Mutating a two-helix minibinder against a bacterial PIN domain protein

The site on this bacterial PIN domain-containing protein posed a mixed chemical problem. Leucine, phenylalanine and proline side chains offered nonpolar surface, but among them lay charged groups that would be costly to bury without partners. Every structure here was computed, and every outcome reflects a predicted interface score, not a measured affinity.

Target sequence: MTKWVIDCSFAAALFLPDKASSRVNRFFSEHSDSRTLHVPMLWWYEMTNVLCVAERKKMLKEVDVQRITGLLSRFPLETDEAWGFPYIRRLYEVARTYGLSSYDAAYLELAIRIDAQLATLDKELIAAASACGVATHR

Starting binder sequence: DDEEKEEFIEKFKENNKGLIKLLVKAAIKESGGNMSEEEVEAEEEELEDEMEYFGELQWDWLEKEKQ

The binder's first helix laid L19, L22 and L23 against a target patch including F28, L71, F75 and P76. Its second helix set glutamates against target R67 and R74, and F54, L57 and W61 along the adjoining surface. Below, mutated residues always belong to the binder, and the partners they touch belong to the target.

Round 1 tried K25F+E46Y+M51V on the starting design, where K25 and E46 formed salt bridges with target D33 and R74, and M51 touched L71. The combination was computed to be unfavorable and was dropped. F25 merely rested against D33, Y46 hydrogen-bonded to R74, and V51 had no lasting contact. Losing two charge pairs and a nonpolar contact together plausibly explained the result.

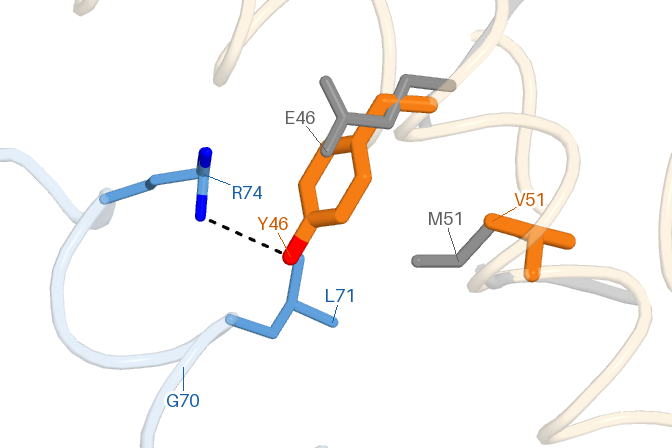
E46Y and M51V near target G70, L71 and R74, with old side chains in gray, new ones in orange and target residues in blue. Dashes in these pictures mark polar contacts in a single prediction; the description keeps to bonds found in a majority of the models.

Round 2 made Q58S, shortening a second-helix residue that lay against target P17. Predicted affinity increased, and this became the running best. Serine still touched P17, while binder W61, a turn away, gained contacts with target L16, A54 and L60. The smaller side chain may have let the tryptophan settle more closely.

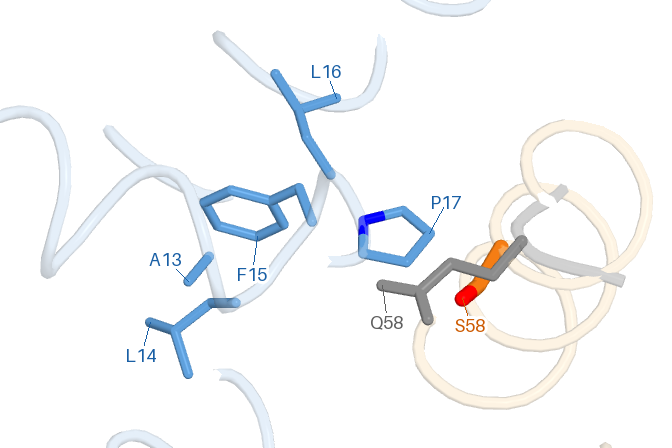
Q58S beside target L14, F15, L16 and P17.

Round 3 tested L57H, where leucine sat against target L60 and D64. It brought a large predicted loss and was discarded. The variant could not be placed on the target with confidence, so its contacts were unknown. A rigid, polar imidazole probably suited this space poorly.

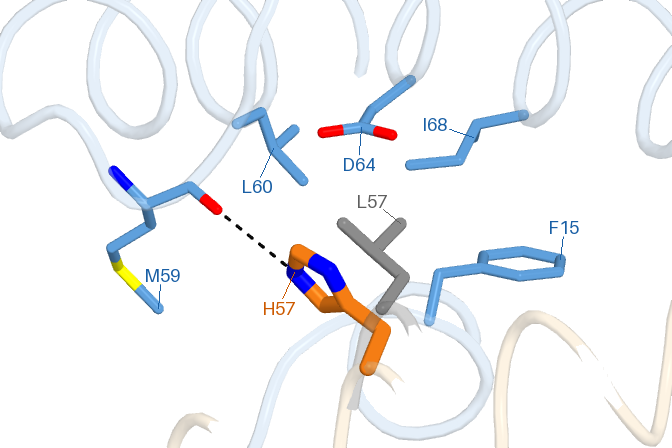
L57H among target F15, L60, D64 and I68.

Round 4 introduced K29D+E30R+E44R, reversing three charges that had no consistent target contact. The variant scored above the running best and replaced it. D29 formed a salt bridge with target R35, and R30 lay against R74 and hydrogen-bonded to its backbone, while R44 remained unengaged. Binder N16 and K21 also gained contacts with target N25 and S32. Extending the interface likely helped, although no mutation was tested alone.

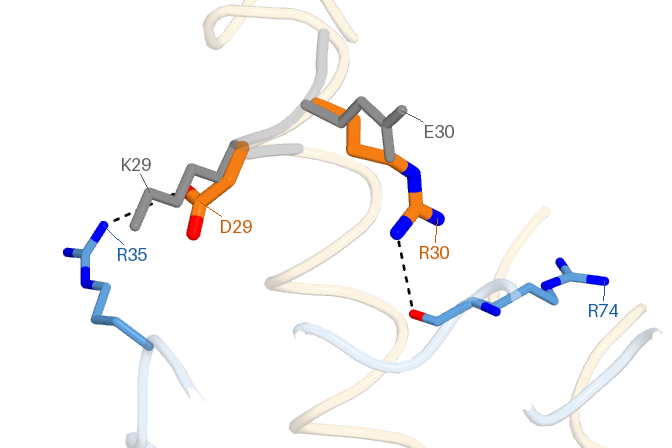
K29D and E30R with target R35 and R74.

Round 5 combined K25Q+F54L+W61N. K25 now only grazed target D33, F54 touched F15, R67, I68 and L71, and W61 spanned L16, P17, A54, M59 and L60. The score was essentially unchanged, so the running best stood. Q25 reached R35, L54 kept F15 and L71, and N61 retained P17 and M59, hydrogen-bonding to the latter's backbone. New contacts may have offset the reduced aromatic packing.

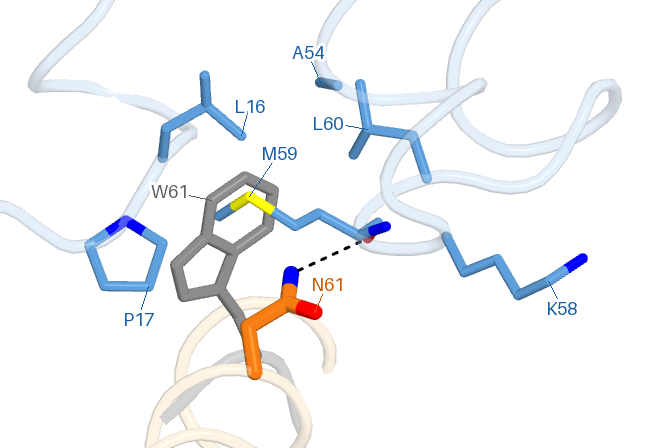
W61N near target P17, M59 and L60.

Round 6 made L22M, at a leucine nestled against target F28, S32 and P76. The prediction was neutral, and leucine stayed. Methionine kept all three partners and added L37, apparently an equivalent way to fill the space.

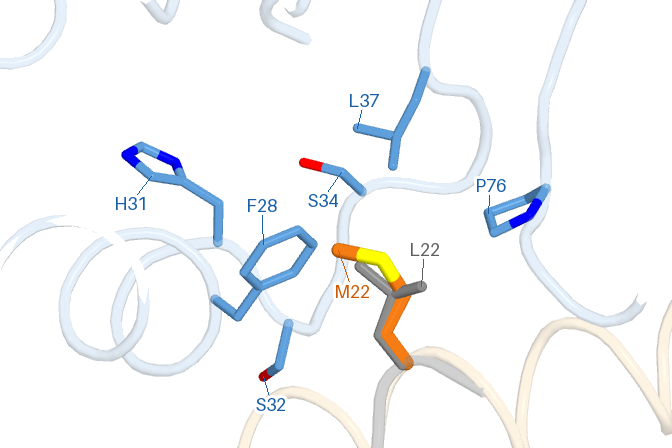
L22M among target F28, S32, L37 and P76.

Round 7 tried N16R+K21A+W61N, altering the hydrogen bond to target N25, the contact with S32 and the tryptophan's broad packing. The variant was inferior by the score and was rejected. R16 bonded to the L14 backbone, A21 lost contact, and N61 held only M59. Binder D29 also lost its salt bridge. Since W61N had been tolerated in other company, accumulated losses seemed the likelier cause.

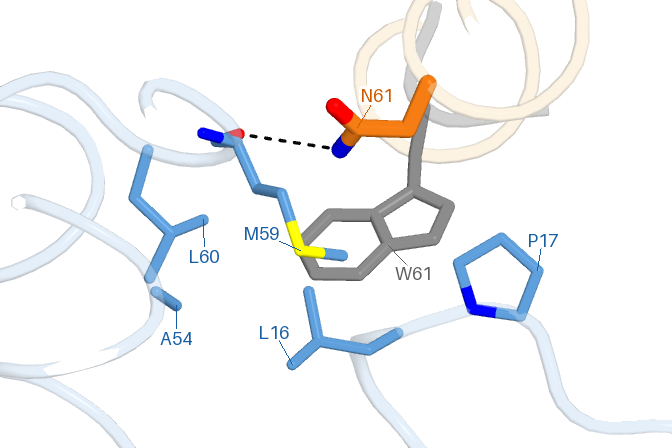
W61N with target L16, P17, M59 and L60.

Round 8 tested N15D+L22F+E56K. N15 touched target N25, L22 lay against F28, S32 and P76, and E56 had no regular partner. Predicted affinity held level, and nothing was adopted. D15 scarcely reached N25 and K56 stayed unengaged, while F22 kept F28 and P76 and traded S32 for R35 and L37. Position 22 seemed to accept varied large nonpolar groups.

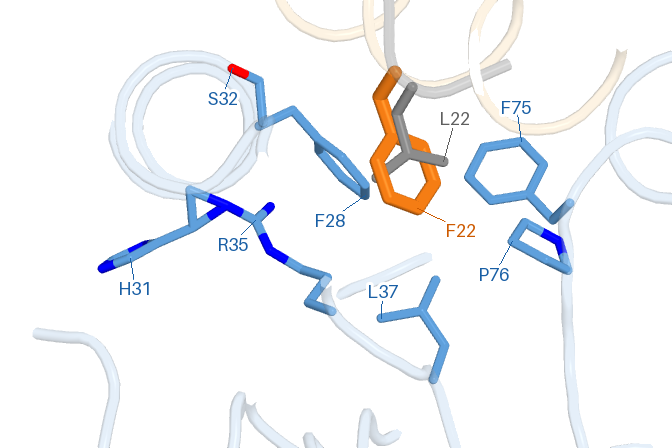
L22F among target F28, R35, L37 and P76.

Round 9 isolated N16R, replacing the asparagine hydrogen-bonded to target N25. It scored about even with the running best, which was retained. Arginine lay against N25 and bonded to the L14 backbone, probably swapping one polar interaction for a comparable one. It was therefore unlikely to explain round 7 alone.

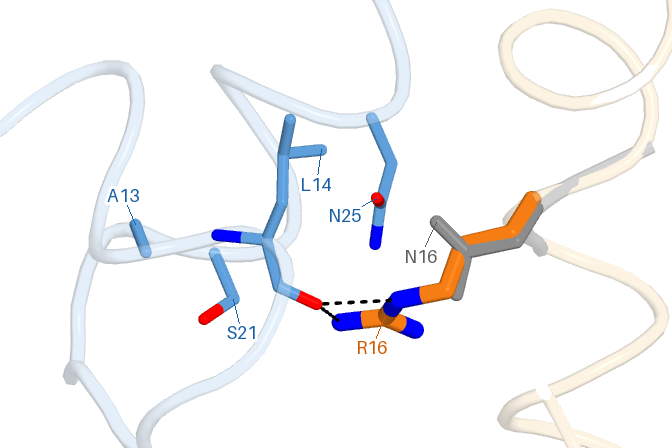
N16R beside target L14 and N25.

Round 10 made N15D+K25Q+E46D, at residues touching target N25, brushing D33 and pairing with R74, respectively. There was neither predicted gain nor loss, and the set was left behind. D15 still met N25, Q25 reached R35, and D46 preserved the salt bridge. Charge may have mattered more than length at position 46.

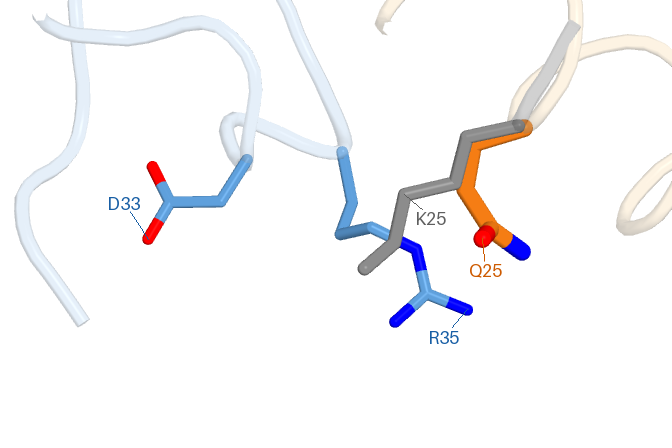
K25Q with target D33 and R35.

Round 11 tried N15T+N16L+A26S, changing both asparagines at target N25 and the alanine against P76. Predicted affinity decreased sharply, and the variant was discarded. T15 and L16 touched N25 without hydrogen bonding, S26 bonded to the R74 backbone, and binder K21, L23 and D29 each lost a contact. These modest shifts did not clearly explain so large a drop.

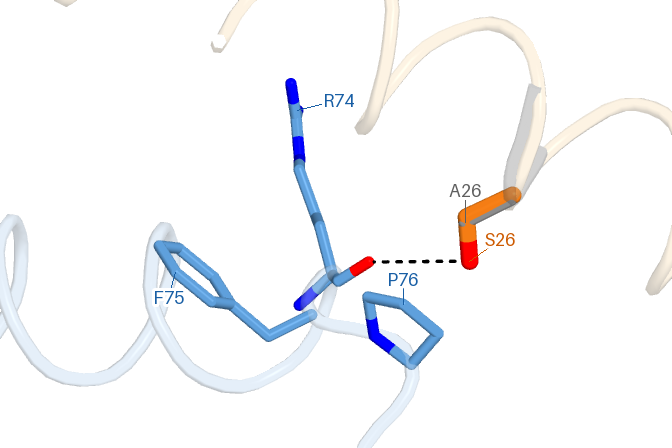
A26S beside target R74, F75 and P76.

Round 12 tested K25Q alone, at the lysine that skimmed target D33. It was computed to be neutral and was not kept. Glutamine again lay against R35, apparently exchanging one minor contact for another.

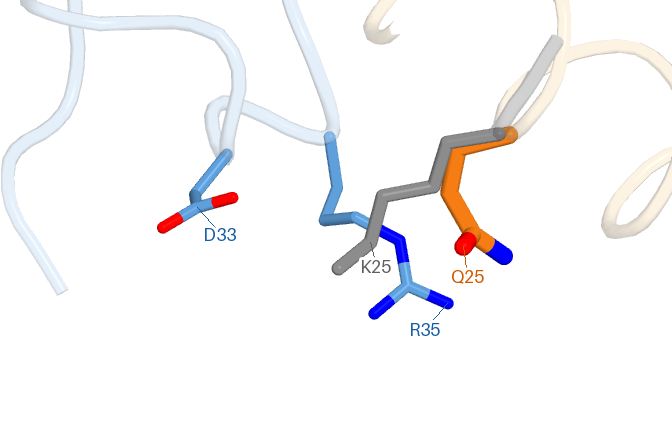
K25Q near target D33 and R35.

Round 13 combined G18L+R30H+F54E. G18 was in slight contact with target F28, S29 and S32, R30 engaged R74, and F54 sat among F15, R67, I68 and L71. The variant scored far below the running best and was dropped. No reliable binding arrangement emerged. A carboxylate in the largely nonpolar pocket was a plausible cause, but so were crowding at position 18 and losing the arginine.

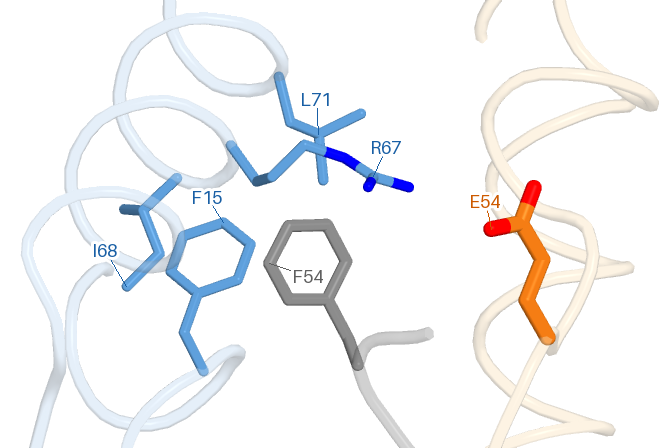
F54E, with the variant laid onto the earlier design's pose, among target F15, R67, I68 and L71.

Round 14 made N16S+L23W+W61I. N16 bonded to target N25, L23 touched L71, R74 and F75, and W61 covered the patch around P17 and M59. The result was a predicted loss, and the running best stayed. S16 hardly reached N25, W23 kept the leucine's partners, and I61 touched only P17. Binder L22 left target F28 for F75, suggesting that the bulky W23 may have displaced the first helix.

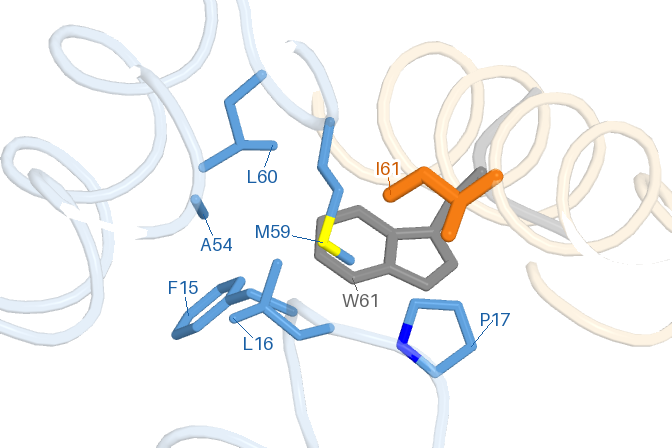
W61I near target L16, P17, M59 and L60.

Round 15 tested L22T+Y53L+L57W. L22 lay in the target's F28 patch, Y53 hydrogen-bonded to D64 and leaned on R67, and L57 touched L60 and D64. The set was computed to be strongly unfavorable and was rejected. T22 bonded to the F28 backbone but lost P76, and L53 disengaged. W57 added F15, L16, P17 and I68 and bonded to D64. Those extra contacts either failed to repay the other losses or themselves reflected crowding.

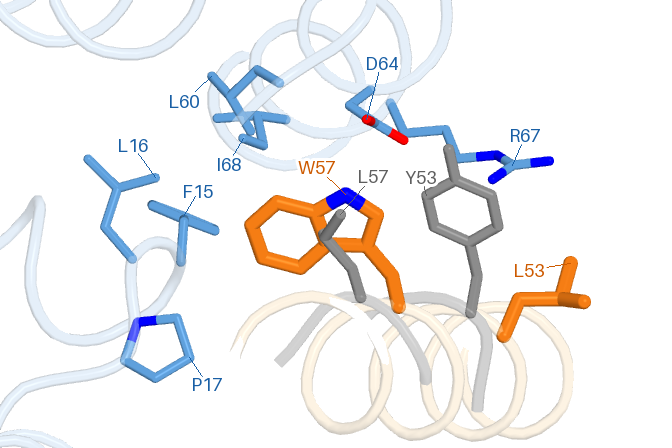
L57W and Y53L with target F15, L60, D64, R67 and I68.

Round 16 tried L19K+R30K+F54M. L19 sat against target L14, F28 and F75, R30 bonded to the R74 backbone, and F54 filled the pocket beside F15. The variant proved inferior by the score and was set aside. K19 kept the leucine's partners and bonded to N25 and the L14 backbone, K30 only brushed S73, and M54 lost F15 and R67. Placing a charge among nonpolar residues may have added to the cost of the lost contacts.

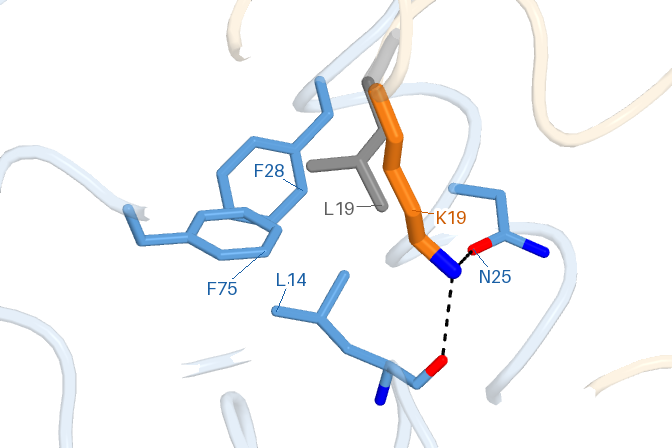
L19K among target L14, N25, F28 and F75.

Round 17 made A26T, at the alanine against target P76. Predicted affinity was about the same, and alanine remained. Threonine kept P76, while binder R30 shifted its backbone hydrogen bond from target R74 to S73. A small hydroxyl-bearing residue thus seemed acceptable, making A26S a less obvious culprit in round 11.

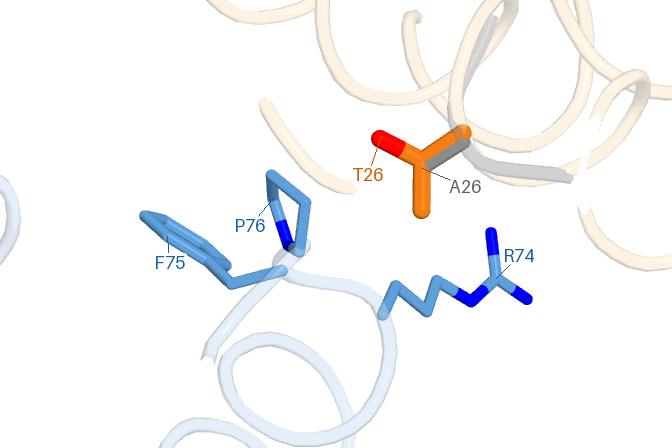
A26T beside target R74, F75 and P76.

Round 18 combined K21S+D29W+W61I, replacing the contact with target S32, the salt bridge with R35 and the tryptophan over P17 and M59. The variant scored level with the running best and was not adopted. S21 grazed S32, W29 lay against S34 and R35, and I61 kept only P17. Packing by W29 may have compensated, and W61I alone probably did not explain round 14.

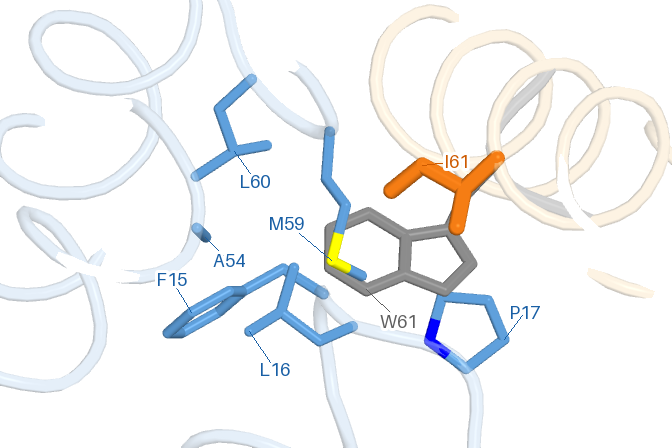
W61I with target L16, P17, A54, M59 and L60.

The best design overall came from round 4 and carried K29D+E30R+E44R+Q58S. It scored far above the start, with a confidently predicted interface.

Final binder sequence: DDEEKEEFIEKFKENNKGLIKLLVKAAIDRSGGNMSEEEVEAEREELEDEMEYFGELSWDWLEKEKQ

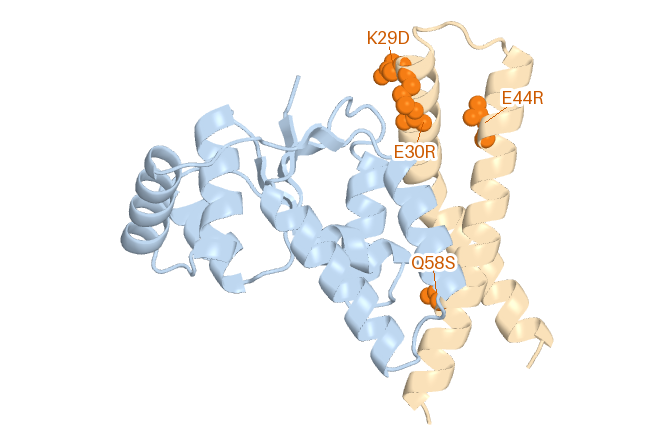
The final complex, with the target in pale blue, the binder in pale orange and side chains differing from the start as orange spheres.

The predictions favored a nonpolar core at binder positions 19, 22, 23, 51, 54 and 57, covering target L14, F15, F28, L60, I68, L71, F75 and P76. Position 22 accepted leucine, methionine or phenylalanine, and position 54 phenylalanine or leucine. Serine beat glutamine at 58, seemingly making room for W61, although the tryptophan was replaceable in some combinations.

Around that core, the best-scoring design placed acids at binder 43, 46 and 50 against target R74 and R67, Y53 against D64, D29 against R35, and R30 at the R74 backbone. Binder positions 16, 25 and 26 tolerated the single substitutions tried. The clearest thing to avoid was histidine at 57. Charges at 19 or 54, tryptophan at 23 or 57, and removal of the acid at 46 also accompanied predicted losses, but only alongside other mutations.